# Shaping a minibinder against a HotDog ACOT-type protein

The starting design is a 68-residue minibinder that sits against a HotDog ACOT-type domain-containing protein from Burkholderiales.

Target sequence: MDWPTALSSASSTEMLRSELVLPRHANHYGTLFGPEALSWLGQNAHMVATRFCFQDIVMVAVKDVQFLAPVPLGSVLHIHSRVSRVGGTSMTVEVHARIDNAAPSDVLRATFEMVAVAAGKPCRITPRTPSEPQPLTSSASDL

Starting design: DDDDDILRLNIYFLVDEDGDPYVRVEAEYKGKEYVVEIPTDSPFDEDILHEAMYEILKKSDEMFDAYR

Backbone model:
């Protein structure tokens, strides 16, 4: 999985966030606790999904979760999340993470299957592009 | 993949016939497969991922040790 070299400010399908590994996140051996890491990946998947569409989102599956290398206490973990597929009511979010001071290879990976919901039922995804100004003659009249 | 001998997980958020949510966790580690099913009240809560992973790791001392 390719690591982004830069993110466009106009992108609504990707997010890069960083977390500092603190003592409360680490196991007795001084590395990031695996369940905590998985929870962080899930949070980042939810965040990019919500950025992509301002709808209520539920997680329906997490696939191919891989713990590729330990993450030491005191490291900065960079988590990249990307909407890689959009279906009618569902989307796929791919998440991977790296440490600054390591060789440029992933230490964590997971794929999240997410569904937009309304009133507890799947609903059609409505992608958003709120950052671009619209010409005065356009789309505001009707949806 | 044989190169890695790494833990691989799949996690599914499901509803049983009575409408009660649960999570199914499937793990593969060193050629062996493990499964746990966990009732939950929080079907789209990232915190259940924390519990889900912890519960599947308890299926094998080797997995538990490797992942701490």
């Amino acid at each position: 999985m390719d690591w982004p070299t830069a993110l466009s400010s106009a992108s609504s399908t990707e997010m890069l966030r960083s977390e500092l590994v603190l003592p409360r996140h680490a196991n007795h051996y001084g590395t990031l606790f695996g369940p905590e890491a998985l929870s962080w990946l899930g949070q980042n998947a939810h965040m990019v999904a919500t950025r992509f569409c301002f709808q209520d989102i539920v997680m329906v599956a997490v696939k191919d979760v891989q713990f590729l290398a330990p993450v030491p206490l005191g490291s900065v973990l960079h988590i990249h999340s990307r909407v890689s597929r959009v279906g009618g009511t569902s989307m796929t979010v791919e998440v991977h993470a790296r440490i600054d001071n390591a060789a440029p290879s992933d230490v964590l990976r997971a794929t999240f299957e997410m569904v937009a919901v309304a009133a507890g039922k799947p609903c059609r995804i409505t992608p958003r592009t709120p950052s671009e100004p619209q010409p005065l003659t356009s789309s505001a009249s009707d949806l | 993949d044989d190169d890695d001998d790494i833990l691989r997980l799949n996690i599914y958020f499901l509803v049983d016939e009575d409408g009660d949510p649960y999570v199914r966790v499937e793990a593969e580690y060193k050629g062996k497969e493990y499964v746990v099913e966990i009732p939950t009240d929080s079907p789209f809560d990232e915190d259940i991922l924390h519990e889900a992973m912890y519960e599947i790791l308890k299926k094998s001392d080797e997995m538990f040790d490797a992942y701490r």

The binder's first strand pairs with a target strand, with Leu9, Ile11 and Phe13 making backbone hydrogen bonds along the stretch from target Val60 to Val65. Its first helix lays Leu49, His50 and Met53 against the target helix around Pro35 and Leu38, while its last residue, Arg68, reaches target Asn27 and Tyr29.

All structures and binding outcomes here are computer predictions, not measurements. Each round mutates the current lead, which is initially the starting design.

## Round 1

Q: What happens with L9K, F13V, E46M and L49N?

A: The variant is predicted to bind far more weakly and has no reliable pose. In the lead, binder Leu9 covers target Val65, and binder Leu49 covers target Leu38 and Met59. Polar replacements plausibly suit these greasy surfaces poorly, though no mutation is tested alone.

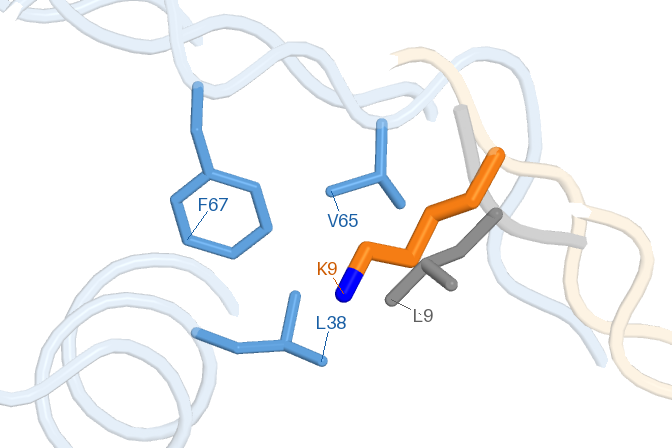
L9K near target Leu38, Val65 and Phe67, with the old side chain gray, the new one orange and target residues blue. Each close-up shows one of several predicted models, with close polar atoms joined by dashes; the text follows the consensus of the predictions, so the two can differ.

## Round 2

Q: How do R8L, Y12H, L49T and R68A fare?

A: Predicted binding is much weaker, and the model cannot place the binder with confidence. The mutations remove the arginines that reached target Asp64 and Asn27, and shrink side chains lying on target Ala61 and Leu38. Any of these could matter.

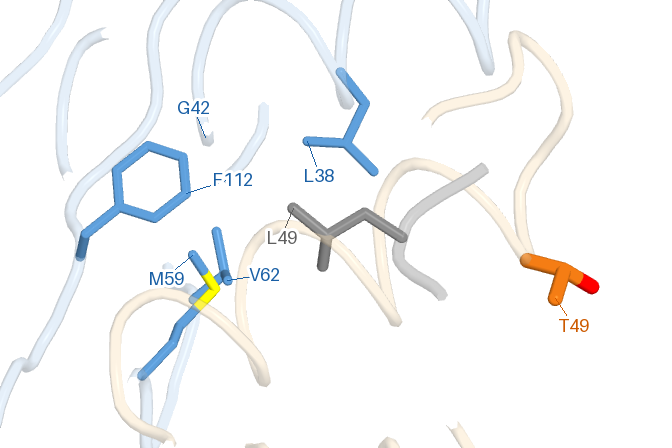
L49T overlaid on the lead's pose, near target Leu38, Met59 and Val62.

## Round 3

Q: What follows from L7D, N10F, P43L and L49T?

A: This design is predicted to bind far more weakly. Binder Thr49 keeps target Met59 but loses Leu38. Binder Phe10 rests on target Lys63, giving up asparagine's hydrogen bond to the Asp64 backbone. A looser hold by both helix and strand may explain the drop.

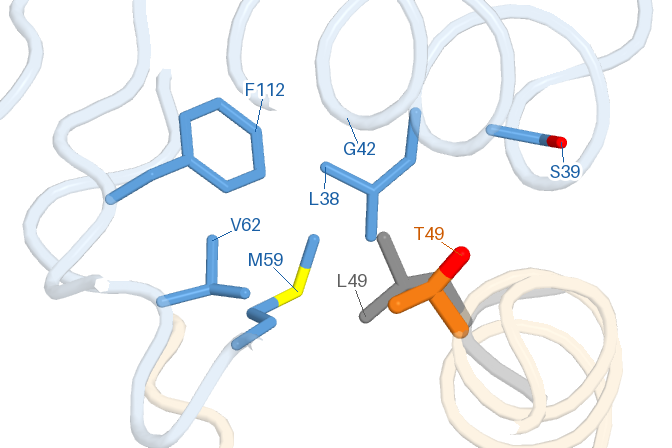
L49T near target Leu38, Ser39 and Met59.

## Round 4

Q: What do D4G, R8Y, I11K and F13W do?

A: They give much weaker predicted binding, with no dependable pose. Binder Ile11 had rested on target Val62, so lysine is a likely liability: burying a charge without a partner is costly.

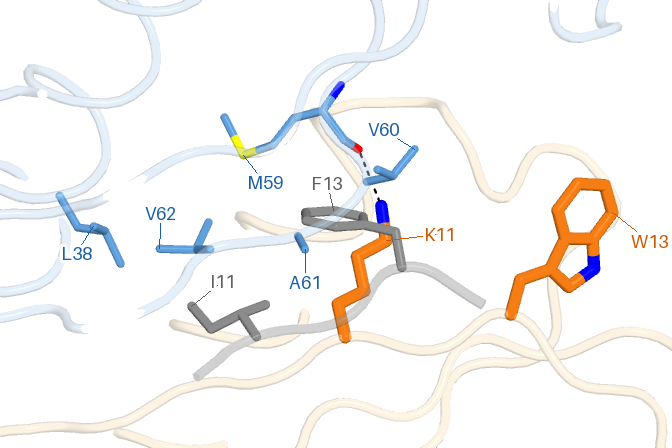
I11K and F13W beside target Met59, Val60 and Val62.

## Round 5

Q: Where do I6T, N10Q, I11F and Y67L leave the design?

A: It is predicted to bind about as tightly as before, and the lead stays. Binder Phe11 keeps its backbone bond to target Val62 and also reaches Leu38 and Val65. Binder Gln10 preserves the bond to target Asp64's backbone. Losing the Arg8 salt bridge and Arg68 hydrogen bond on the binder may offset the added packing.

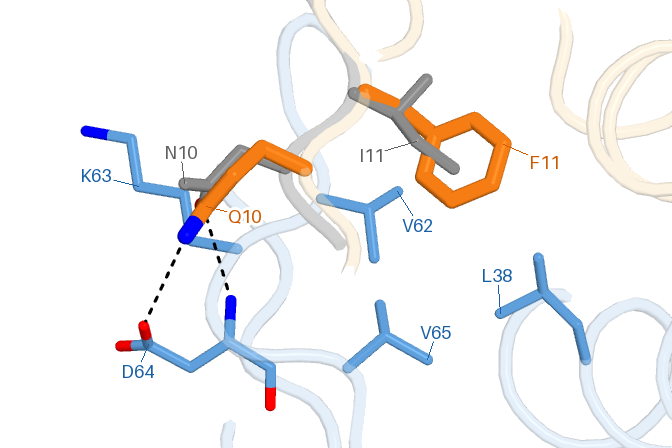
I11F and N10Q with target Leu38, Val62, Lys63 and Asp64.

## Round 6

Q: What comes of R8W, L9Q, I11S and H50R?

A: Binding is predicted to be far weaker. Binder Arg50 gains a salt bridge to target Glu36 and a hydrogen bond to Ser39. However, binder Gln9 loses the backbone pairing with target Asp64 and Val65, and binder Ser11 no longer covers target Val62. The disrupted strand probably outweighs the new bonds.

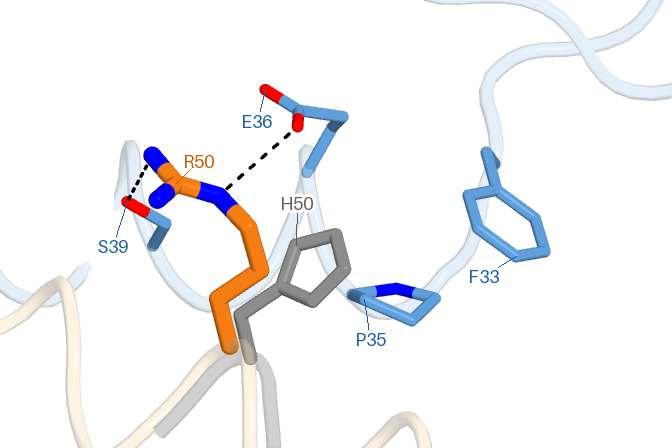
H50R near target Pro35, Glu36 and Ser39.

## Round 7

Q: How does the design respond to R8V, P43G, F44Y and E46A?

A: It is predicted to bind much more weakly, and its placement is uncertain. The lead's contacts with target Asp64, Val58 and Gln43 all involve mutated residues, but they do not reveal the cause.

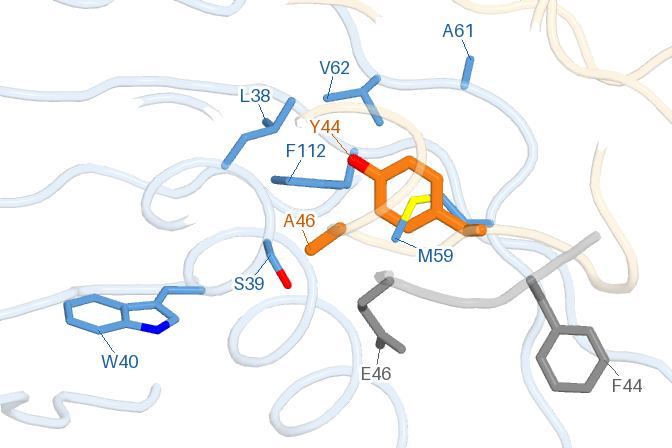
E46A and F44Y overlaid on the lead's pose, near target Ser39, Met59 and Ala61.

## Round 8

Q: What is the effect of F44L, L49D, Y67I and R68Y?

A: The result is predicted to bind more weakly. Binder Ile67 gains target Phe67, and binder Tyr68 trades target Asn27 and Tyr29 for Phe33. Binder Asp49 makes no lasting contact, consistent with a carboxylate being ill suited to target Leu38 and Met59.

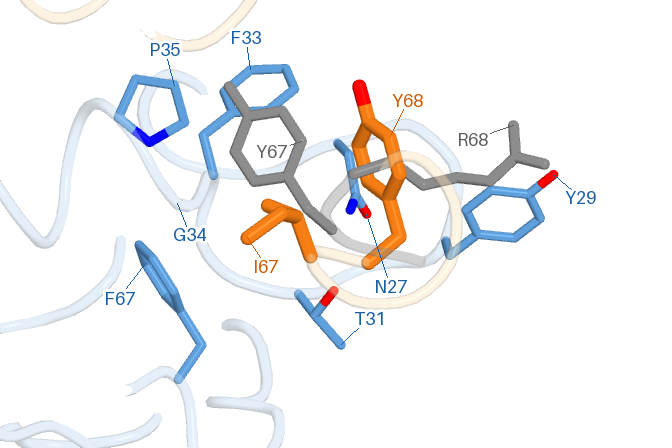
R68Y and Y67I near target Asn27, Tyr29, Phe33 and Phe67.

## Round 9

Q: What do D4T, I11V, F13W and M53W bring?

A: Predicted binding weakens. Binder Trp13 spreads from target Met59 to Val62, but the shorter binder Val11 holds Val62 only through the backbone. Binder Trp53 gains target Phe33 and loses Leu38. The larger rings may be poor substitutes for the lost aliphatic packing.

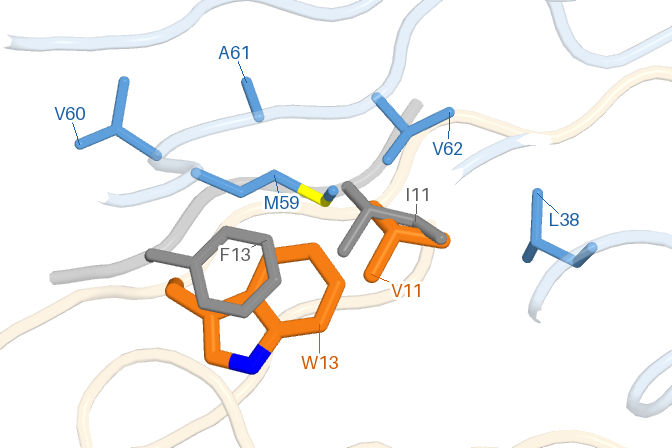
F13W and I11V beside target Met59, Val60, Ala61 and Val62.

## Round 10

Q: How do L7K, L9F, I11F and L49F play out?

A: The variant is predicted to bind more weakly. Each new phenylalanine keeps its predecessor's contacts and adds more, while binder Met53 loses target Gly34 and binder Glu46 loses target Gly42. Phe11 appeared in round 5 without net harm, so several rings together may crowd the site.

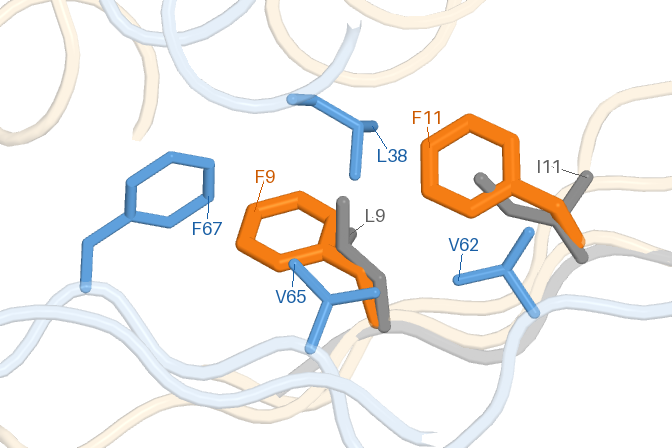
L9F and I11F with target Leu38, Val62, Val65 and Phe67.

## Round 11

Q: What happens with L7E, L9A, L49F and R68F?

A: Much weaker binding is predicted. Binder Ala9 retains its backbone bonds but no longer covers target Val65. Binder Phe49 moves from target Leu38 and Met59 to Pro35, and binder Phe68 makes no sustained contact. Strand pairing seems insufficient without the surrounding packing.

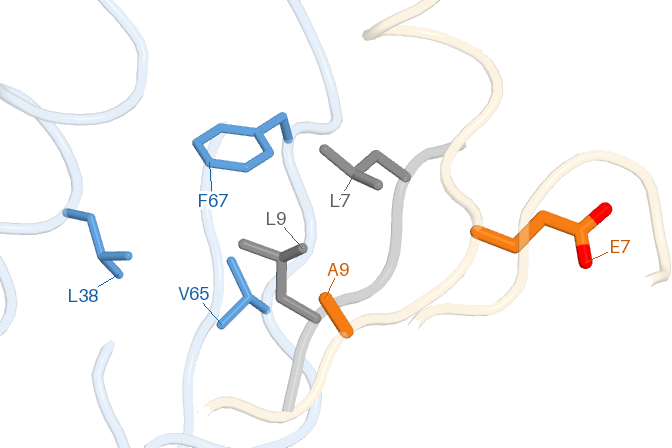
L9A and L7E near target Leu38, Val65 and Phe67.

## Round 12

Q: What follows from D1M, F44M, H50Y and Y54K?

A: This variant is predicted to bind more tightly and becomes the current lead. Binder Tyr50 keeps histidine's contacts and adds target Ser39. Binder Met44 adds target Met59, and binder Lys54 lies on target Pro35 instead of Phe33.

Binder Leu7 also forms a backbone bond with target Phe67, extending the strand pairing, although the salt bridge to target Asp64 disappears. The broader fit probably helps, but no single mutation can take the credit.

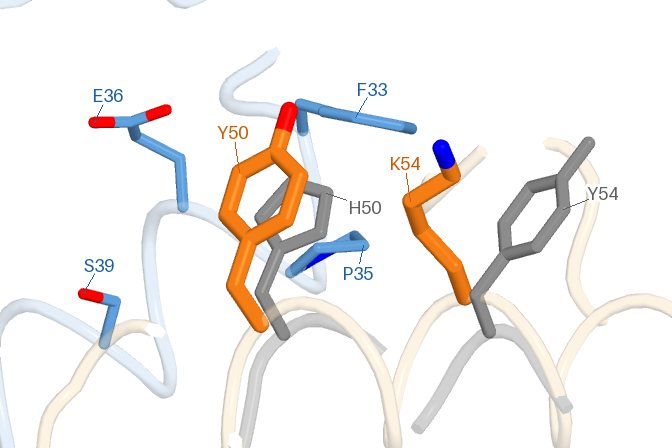
H50Y and Y54K near target Phe33, Pro35, Glu36 and Ser39.

## Round 13

Q: How do P43L, M44F, K54Y and Y67F fare?

A: The design is predicted to bind more weakly than the new lead. Restored binder Phe44 lacks methionine's contacts with target Val58 and Met59. Without its hydroxyl, binder residue 67 loses a hydrogen bond to the target's Phe67 backbone, and its contact with target Ala69 goes too. These losses may add up.

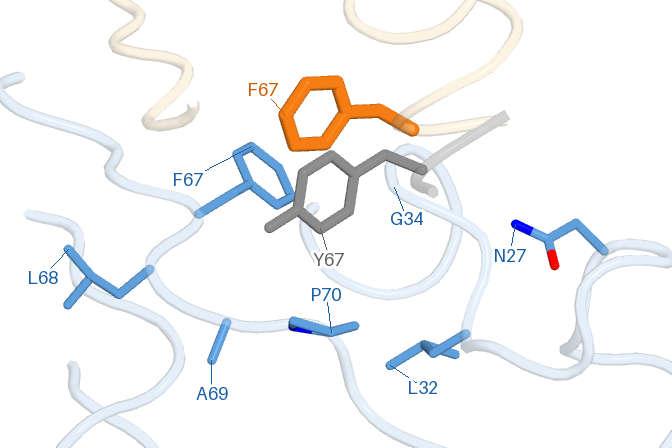
Y67F near target Gly34, Phe67 and Ala69.

## Round 14

Q: What comes of F13A, E46A, A66Q and R68Q?

A: Predicted binding is tighter, and all four mutations carry forward into a new lead. Binder Ala13 keeps its backbone bond to target Val60, Ala46 fits against target Ser39 and Gln43, and Gln68 retains the backbone bond to target Asn27. Binder Gln66 loses alanine's contacts.

Smaller side chains may let the binder settle closer, as its Met44 now reaches target Ala61. The benefit may depend on context, since E46A also featured in round 7. Tyr67's bond to the target's Phe67 backbone is lost here too, so it appears dispensable.

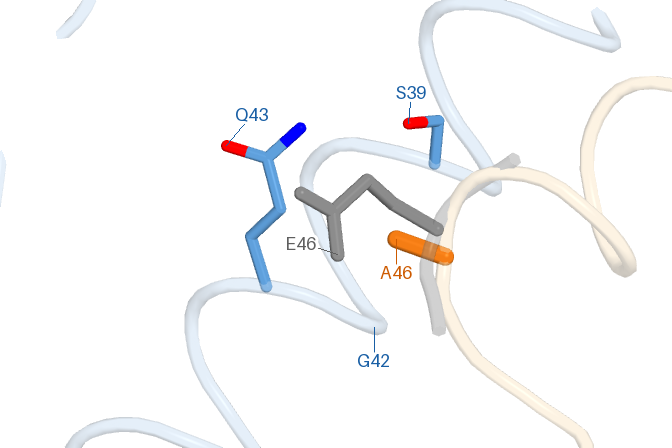
E46A beside target Ser39, Gly42 and Gln43.

## Round 15

Q: What do R8H, N10K, M44Y and Y67L do?

A: The variant is predicted to bind far more weakly. Binder His8 and Lys10 lose hydrogen bonds to target Gln66 and Asp64, respectively, and binder Tyr44 loses target Met59 and Ala61. Binder Leu7's backbone pairing also goes, suggesting a loosened strand. Binder Leu67 largely preserves tyrosine's contacts.

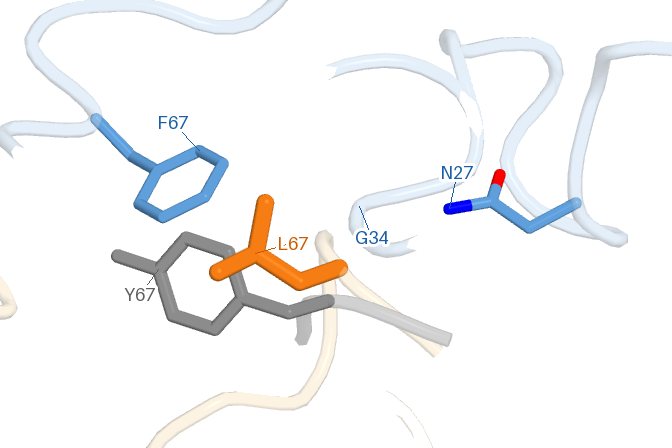
Y67L near target Asn27, Gly34 and Phe67.

## Round 16

Q: Where do L7I, N10R, I11R and P43Y leave the design?

A: Predicted binding is far weaker, and no convincing pose emerges. Binder Arg11 would put a charge against target Val62, while binder Arg10 would lie near the like-charged target Lys63. Either could unsettle the strand.

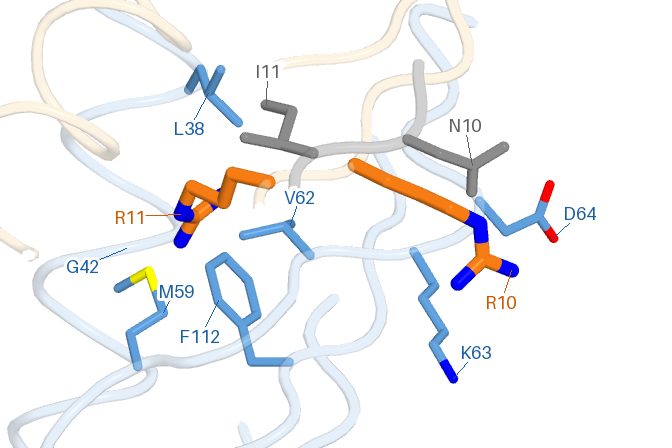
I11R and N10R overlaid on the lead's pose, near target Val62, Lys63 and Asp64.

## Round 17

Q: What is the effect of I6R, L9M, I11K and D65I?

A: This design is predicted to bind much more weakly, with no trustworthy placement. Lysine again replaces the binder's hydrophobic Ile11, a plausible cause. Isoleucine also cannot reproduce a side-chain hydrogen bond from binder Asp65 to target Tyr29.

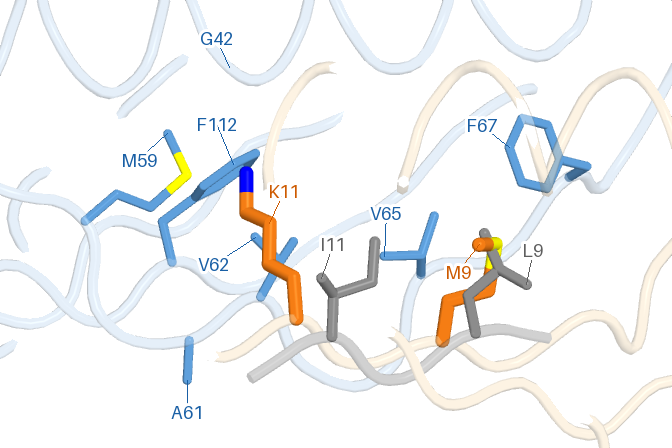
L9M and I11K overlaid on the lead's pose, near target Val62, Val65 and Phe67.

## The final design

The best design is the round 14 lead, which carries D1M, F13A, F44M, E46A, H50Y, Y54K, A66Q and R68Q. It is predicted to bind far more tightly than the start, with a confidently modelled interface.

Final sequence: MDDDDILRLNIYALVDEDGDPYVRVEAEYKGKEYVVEIPTDSPMDADILYEAMKEILKKSDEMFDQYQ

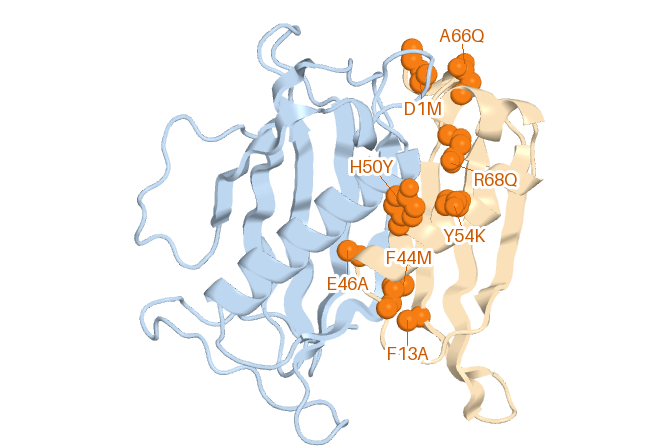
The final complex, with the target pale blue, the binder pale orange and side chains that differ from the start as orange spheres.

## What this target wants

Because mutations came in groups, preferences at single positions are inferences. The predictions favor a binder strand that pairs with target Val60 through Phe67, using the backbones of binder residues 7, 9, 11 and 13. Leu9 and Ile11 supply hydrophobic cover for target Val65 and Val62, while alanine suffices at 13. Position 10 suits asparagine or glutamine, either of which can bond to target Asp64's backbone.

On the binder's helix, the predictions favor Leu49 and Met53 against the hydrophobic surface around target Leu38, Tyr50 across target Pro35, Glu36 and Ser39, and a small residue at 46. Flexible binder Met44 suits target Met59 through Ala61. Near the binder's end, Asp65 bonds to target Tyr29, and Tyr67 rests on target Phe67.

The predictions argue against polar or charged side chains at binder positions 9, 11 and 49, against shrinking those side chains, and against making all three aromatic at once. Well-fitted hydrophobic packing around an intact strand pairing appears to matter more than salt bridges or sheer bulk.